# Minibinder design against a clathrin/coatomer adaptor adaptin-like protein

The target is a eukaryotic clathrin/coatomer adaptor adaptin-like N-terminal domain-containing protein.

Target sequence, possibly a single domain: MAQPYMKKDDDDEEVEYSPFFGIEKGAVLQEARAFHDPQLNVRRCSQVITKLLYLLNQGETFTKVEATEVFFAVTKLFQSSDAGLRRLVYLMIKELSPSSDEVIIVTSSLMKDMNSKTDMYRANAIRVLCRIIDGTLLTQLERYLKQAIVDKNPVVASTALVSGIHLAQANPEIVKRWSNEVQEAVQSRAPLVQFHGLALLHQGELHHGIPL

Starting binder sequence: NSSGSDDEKKEKAKRAYIKELTEKVPAALKLLAEQAKTGSKEDKEVAGVIAKRLIKFAKRKTKETLNS

Here is the predicted structure of the unmutated complex.
């Protein structure tokens, strides 16, 4: 969760404004065009994303054109290796996507991250993708999700299992298809992996053979 | 941008959206192809599925926007 920039570092005894005071969507969207600069400024890009997230948190909505512009601009930021910026990118996509089917624009970048050598990228890409994919795209991505359940990194595996629990609500048949991977997770030495493996298995048992 | 009638603002928004799709979707497809070039056979297959969905998305949104 991003914190207000000025509130934490302000030395004044009486804080009268926040760094987000007076920001307007149009101005911030204009600032986001810097994401297309050939030389990315990580600090500036991070500040712009934080402003966009603040606007969304305050209830601001984005038109189809605006969302398209943001999603295309954000794809440029996947070129950066800065971990802080990458986390903001995932959060931006997650928070904007419920109101925008334009999110398909970033799906390929998230897919690349699901196969990254970097554990943090794999975990976050799984989390975001599972919130935005439909059942049809789920069929295409299922192999990567199953591989993530048995990932050597327990944060990745636990994230994949939590995402699987979410997906199983609308797609209960995945528990049967993923049974080998879930059974391996249940036997994991990592407590959170074991816990979420059992939770996913249990959810499958509730749907299997019992009318709801 | 509020200098026109409601119908004129709506038409400007439609044109801007179609322009964005027309300019940016080919760039996204090129990026997708570049990412797939060094990927596994499976990565290339998934990239193809995503490319098809992106093209289908762009065509659908263009049609919906023109008809709204």
């Amino acid at each position: 969760m991003a914190q207000p920039y000025m509130k934490k570092d302000d030395d004044d005894e009486e804080v009268e404004y926040s760094p987000f005071f007076g920001i307007e969507k149009g101005a911030v969207l204009q600032e986001a065009r810097a994401f297309h600069d050939p030389q990315l400024n990580v600090r500036r890009c991070s500040q712009v994303i934080t402003k966009l997230l603040y606007l969304l948190n305050q209830g601001e909505t984005f038109t189809k054109v605006e969302a398209t512009e943001v999603f295309f601009a954000v794809t440029k930021l996947f070129q950066s290796s800065d971990a802080g910026l990458r986390r903001l990118v995932y959060l931006m996509i997650k928070e904007l996507s419920p109101s925008s089917d334009e999110v398909i624009i970033v799906t390929s970048s998230l897919m690349k991250d699901m196969n990254s050598k970097t554990d943090m990228y794999r975990a976050n890409a799984i989390r975001v993708l599972c919130r935005i994919i439909d059942g049809t795209l789920l069929t295409q991505l299922e192999r990567y999700l199953k591989q993530a359940i048995v990932d050597k990194n327990p944060v990745v595996a636990s994230t994949a299992l939590v995402s699987g629990i979410h997906l199983a609500q609308a797609n209960p048949e995945i528990v049967k298809r993923w049974s080998n991977e879930v059974q391996e997770a249940v036997q994991s030495r990592a407590p959170l992996v074991q816990f979420h493996g059992l939770a996913l298995l249990h959810q499958g048992e509730l749907h299997h053979g019992i009318p709801l | 941008n509020s200098s026109g009638s409601d119908d004129e603002k709506k038409e400007k928004a439609k044109r801007a959206y179609i322009k964005e799709l027309t300019e940016k979707v080919p760039a996204a497809l090129k990026l997708l192809a570049e990412q797939a070039k060094t990927g596994s056979k499976e990565d290339k297959e998934v990239a193809g599925v995503i490319a098809k969905r992106l093209i289908k998305f762009a065509k659908r949104k263009t049609k919906e926007t023109l008809n709204s």

All structures and binding effects here are computed rather than measured, and may be mistaken.

## Helix 1 and the target's Phe72 region

D6E + A16K ranks about level with the starting design, which remains the template, the best design so far and the base for the next variant. Binder position 6 has no stable contact with the target as either Asp or Glu. Binder Ala16 grazes target Val65, whereas Lys16 lies near target Arg33, a pairing of positive charges that carries no evident cost in this variant.

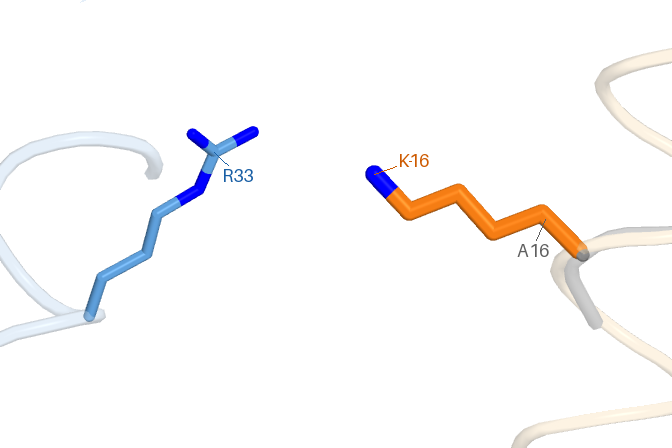
A16K beside target Arg33, with the old binder overlaid on the new pose, the old side chain gray, the new one orange and the target residue blue. In every panel, a dashed line is a polar contact in that particular model; only those that persist from model to model count as bonds in the text.

K24A is computed to be strongly favorable and becomes the template. Binder Lys24 rests against target Phe72, and Ala24 keeps that contact while adding target Ile105. Nearby, binder Tyr17 gains packing with target Phe72 and Glu102, and binder Glu20 forms a salt bridge with target Lys76, although the bridge from binder Arg60 to target Asp101 is lost. Removing a charged side chain from this hydrophobic patch probably lets helix 1 settle against it more comfortably.

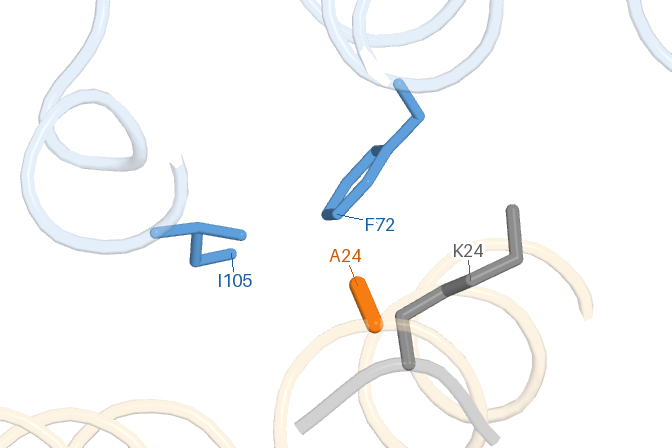
K24A with target Phe72 and Ile105, the old binder overlaid on the new pose.

## Both helices, around target Ser108 and Leu137

L31Y + R53H ranks far lower than the template and is dropped. In the template, Leu31 on helix 1 lies against target Ser108, Ser109 and Lys112, while Arg53 on helix 2 pairs with target Asp134 and touches target Leu137. The variant cannot be placed reliably on the target, so there are no new contacts to read, and this result alone cannot assign the loss to either mutation.

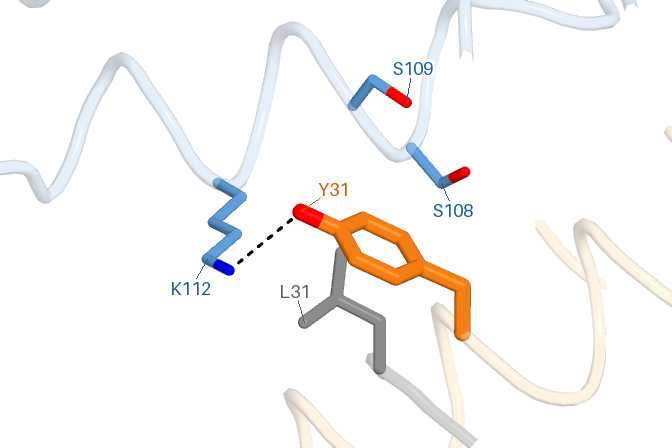
L31Y with target Ser108, Ser109 and Lys112.

R53T leaves the prediction essentially unchanged, and the template keeps Arg53. The shorter, neutral threonine gives up the salt bridge to target Asp134 and the contact with target Leu137, and sits against target Ile104 instead. The bridge therefore appears dispensable, or the new packing makes up for it.

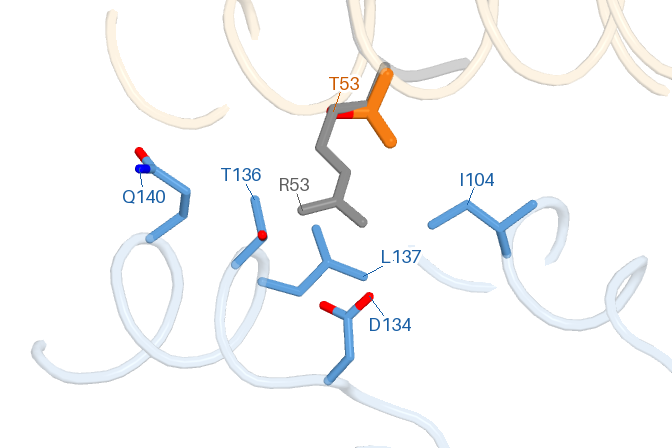
R53T with target Ile104, Asp134, Thr136, Leu137 and Gln140.

With Q35M + A47I the modelled interface improves, and both mutations enter the template. Binder Gln35 hydrogen-bonds to the backbone of target Ser108 and leans on target Lys112. Met35 trades the hydrogen bond for packing across target Ser108, Met111 and Lys112. On helix 2, Ala47 has no lasting contact, while Ile47 just reaches target Met111. More nonpolar cover around that methionine plausibly explains the gain, but neither mutation is tested alone, so neither can take the credit.

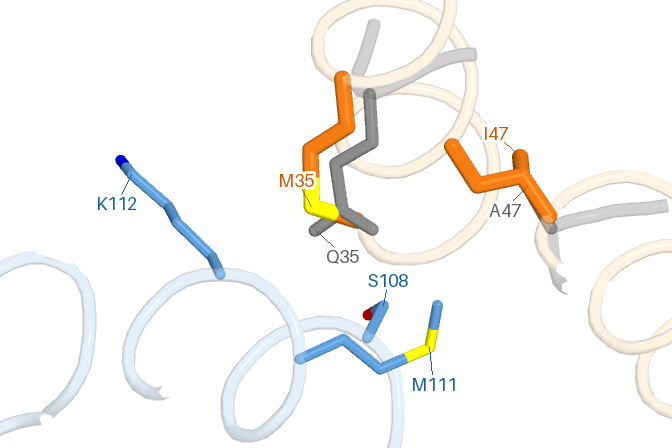
Q35M + A47I with target Ser108, Met111 and Lys112.

## The target surface around Ile104 and Ile105

K41A + F57H is a much poorer predicted binder and is not kept. Binder position 41 makes no consistent contact before or after. Binder Phe57 spreads over target Asp101, Glu102, Ile104 and Ile105, whereas His57 retains only Glu102 and Ile104, adding a hydrogen bond to the glutamate. Among other shifts, binder Leu21 loses target Phe72 and binder Ile50 loses target Leu141. A smaller, more polar ring probably covers the target's isoleucines less well, though the pairing with K41A leaves this an inference.

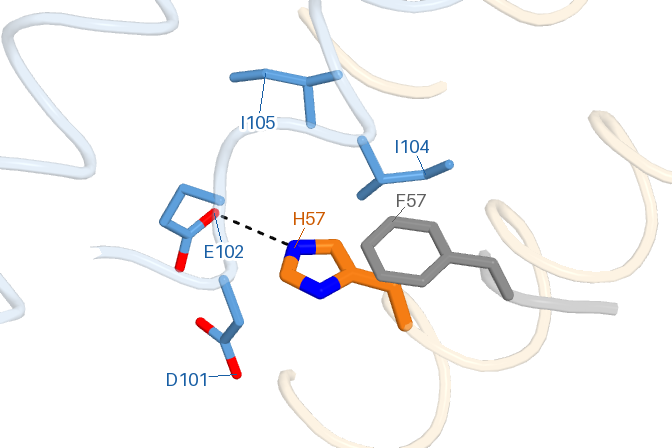
F57H with target Asp101, Glu102, Ile104 and Ile105.

A24F + L54A comes out behind in the prediction, so the template stands. Binder Ala24 touches target Phe72 in the current template, and Phe24 also reaches target Ile105. Binder Leu54 sits against target Ile104, which Ala54 only skims. The hydrogen bond from binder Tyr17 to target Glu102 disappears, as does the salt bridge from binder Glu23 to target Lys76. The large ring may nudge helix 1 out of place, the alanine may leave a gap, or both.

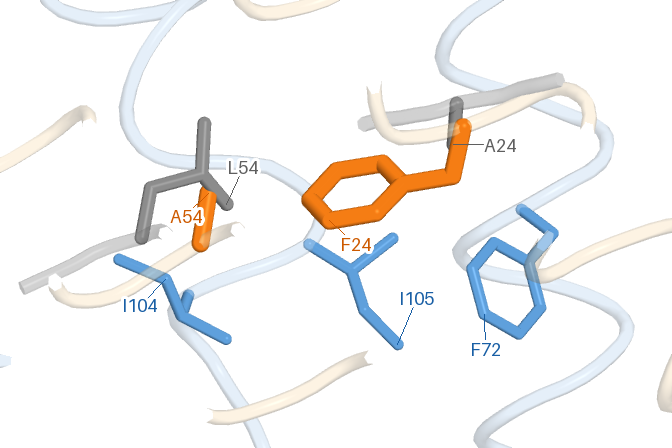
A24F + L54A with target Phe72, Ile104 and Ile105.

## The binding face of helix 2

I50V is computed to be roughly neutral and is not carried forward. Binder Ile50 contacts target Thr107, Met111 and Leu141, and valine, one carbon smaller, keeps all but Leu141. Binder Arg53 and Arg60 lose contacts, while new packing appears elsewhere, including binder Val25 on target Ile105 and binder Val46 on target Gln140. These small gains and losses seem to cancel.

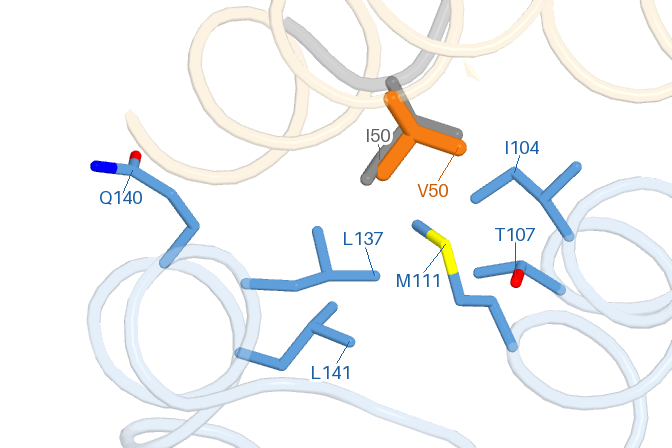
I50V with target Ile104, Thr107, Met111, Leu137, Gln140 and Leu141.

V49A ranks alongside the template, which stays as it is. Both valine and alanine at this binder position touch target Gln140, so the extra methyl groups of valine apparently add little against this polar neighbor.

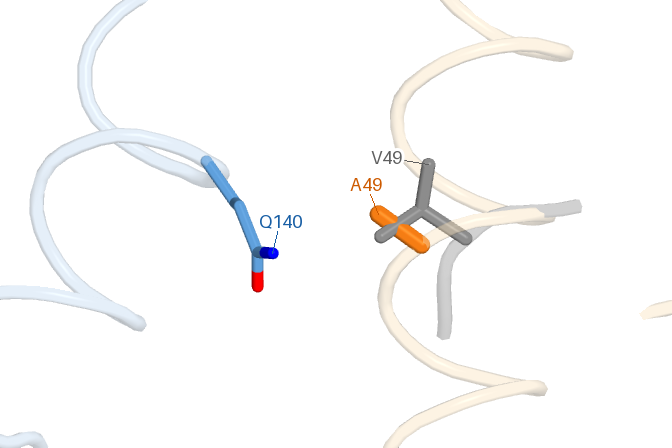
V49A with target Gln140.

R60E makes no appreciable difference to the prediction, and Arg60 is retained. Binder Arg60 forms a salt bridge with target Asp101, while Glu60 finds no regular partner. Even a charge reversal is tolerated, perhaps because the glutamate can turn toward solvent and binder Lys61 is also placed to pair with target Asp101.

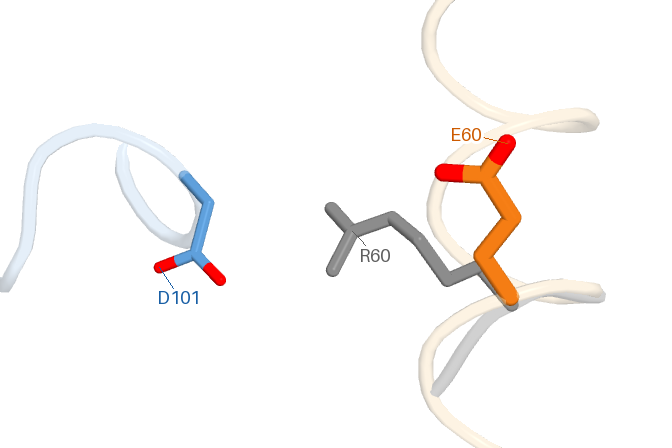
R60E with target Asp101.

I47R + L54F is computed to be highly unfavorable and is discarded. In the template, binder Ile47 brushes target Met111 and binder Leu54 rests on target Ile104. The variant yields no trustworthy bound arrangement, so its contacts cannot explain the result. A charge beside the methionine and a bulky ring crowding the isoleucine are both possible causes.

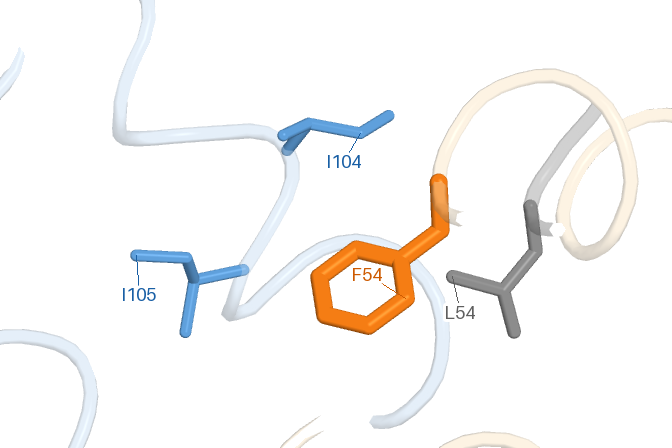
L54F with target Ile104 and Ile105.

## Binder position 31, opposite target Ser108 and Lys112

L31F falls far behind in the prediction, and the template keeps its leucine. Binder Leu31 fits against target Ser108, Ser109 and Lys112, but with Phe31 the binder has no dependable position on the target. Because this mutation stands alone, it suggests that the site cannot accommodate a rigid aromatic ring. By extension, L31Y could have been enough to cause the earlier loss with L31Y + R53H.

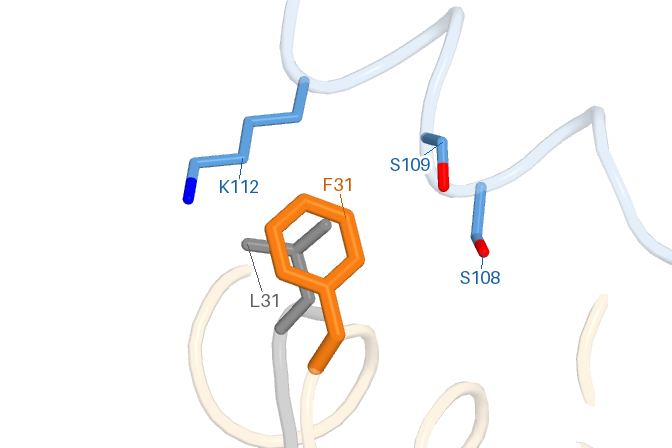
L31F with target Ser108, Ser109 and Lys112.

L31V comes out about even with the template and is not adopted. Binder Val31 still meets target Ser108 and Lys112 but no longer Ser109, and a backbone hydrogen bond appears between binder Ala28 and target Ser108. Set beside the aromatic variants, this suggests that the position tolerates a smaller aliphatic side chain much more readily than a ring.

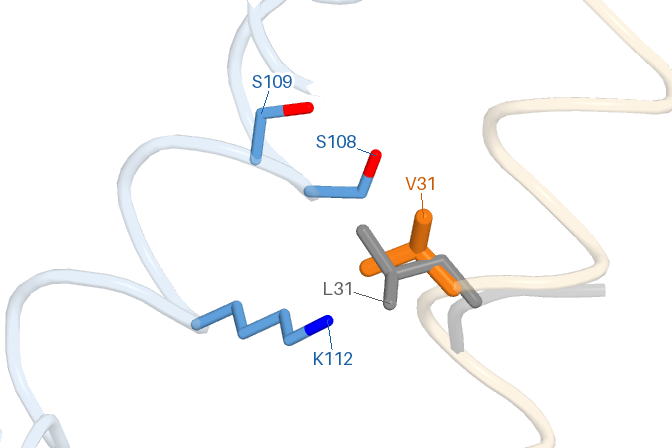
L31V with target Ser108, Ser109 and Lys112.

## Binder residues around target Phe72

With Y17Q the modelled interface deteriorates sharply, so Tyr17 stays. The binder's tyrosine lies against target Thr68 and Phe72 and hydrogen-bonds to target Glu102. Gln17 makes only glancing contact with target Val65 and Thr68, and the salt bridge from binder Lys61 to target Asp101 also goes. New contacts, including a hydrogen bond from binder Glu20 to target His36, do not compensate. Tyrosine probably suits this site by combining a broad packing surface with a polar tip, although this variant does not separate the two roles.

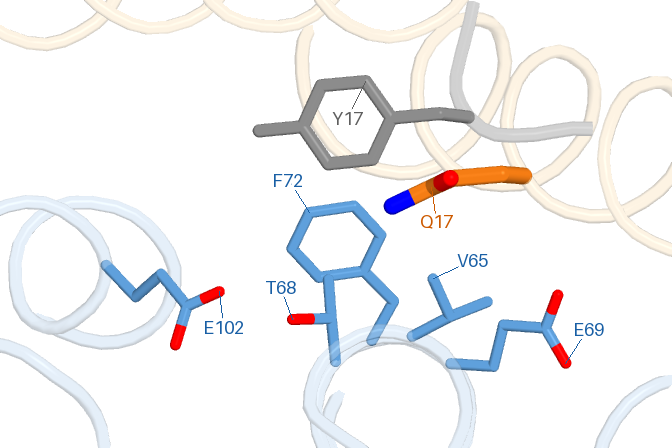
Y17Q with target Val65, Thr68, Glu69, Phe72 and Glu102.

A24L + I47F is a comparable predicted binder, and the template is unchanged. Binder Leu24 keeps the alanine's contact with target Phe72 and adds target Lys76. Binder Phe47, like Ile47, only grazes target Met111, and it also brushes target Tyr144. Binder Val25 and Leu54 gain packing with target Ile105, while binder Leu32, Ile50 and Arg53 lose contacts. Unless the two mutations offset each other, position 24 has room for leucine, which suggests that K24A helps more by removing charge than by removing bulk.

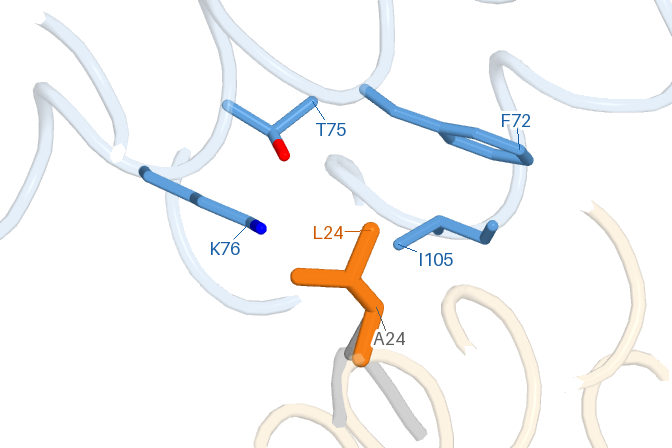
A24L with target Phe72, Thr75, Lys76 and Ile105.

## The whole interface

The best design carries K24A + Q35M + A47I and ranks far higher than the starting design in the prediction.

Final binder sequence: NSSGSDDEKKEKAKRAYIKELTEAVPAALKLLAEMAKTGSKEDKEVIGVIAKRLIKFAKRKTKETLNS

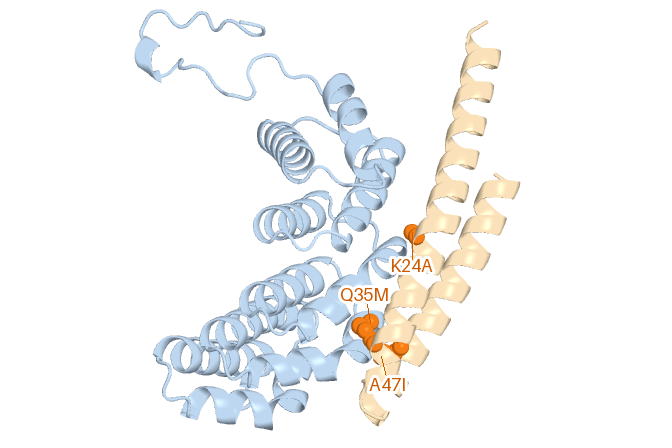
The final complex, with the target pale blue, the binder pale orange and the side chains changed by K24A + Q35M + A47I as orange spheres.

The predictions favor a binder that covers the target's Phe72, Ile104, Ile105 and Met111 with nonpolar side chains of suitable size. On helix 1, they favor Tyr17, which links target Phe72 and Glu102, and an uncharged aliphatic residue at position 24, where alanine suffices. Binder position 31 is best kept as leucine or valine. Met35 and Ile47 are favored as a pair around target Met111. On helix 2, Phe57 and Leu54 appear worth keeping over target Ile104, though the evidence comes from paired mutations, and position 50 accepts isoleucine or valine.

Binder positions 49, 53 and 60 look more forgiving, and the salt bridges of Arg53 and Arg60 can each be lost with little predicted effect. The predictions disfavor lysine at binder position 24, an aromatic ring at 31 and glutamine in place of Tyr17. With less certainty about the individual cause, they also argue against histidine at 57 and against the combinations A24F + L54A and I47R + L54F.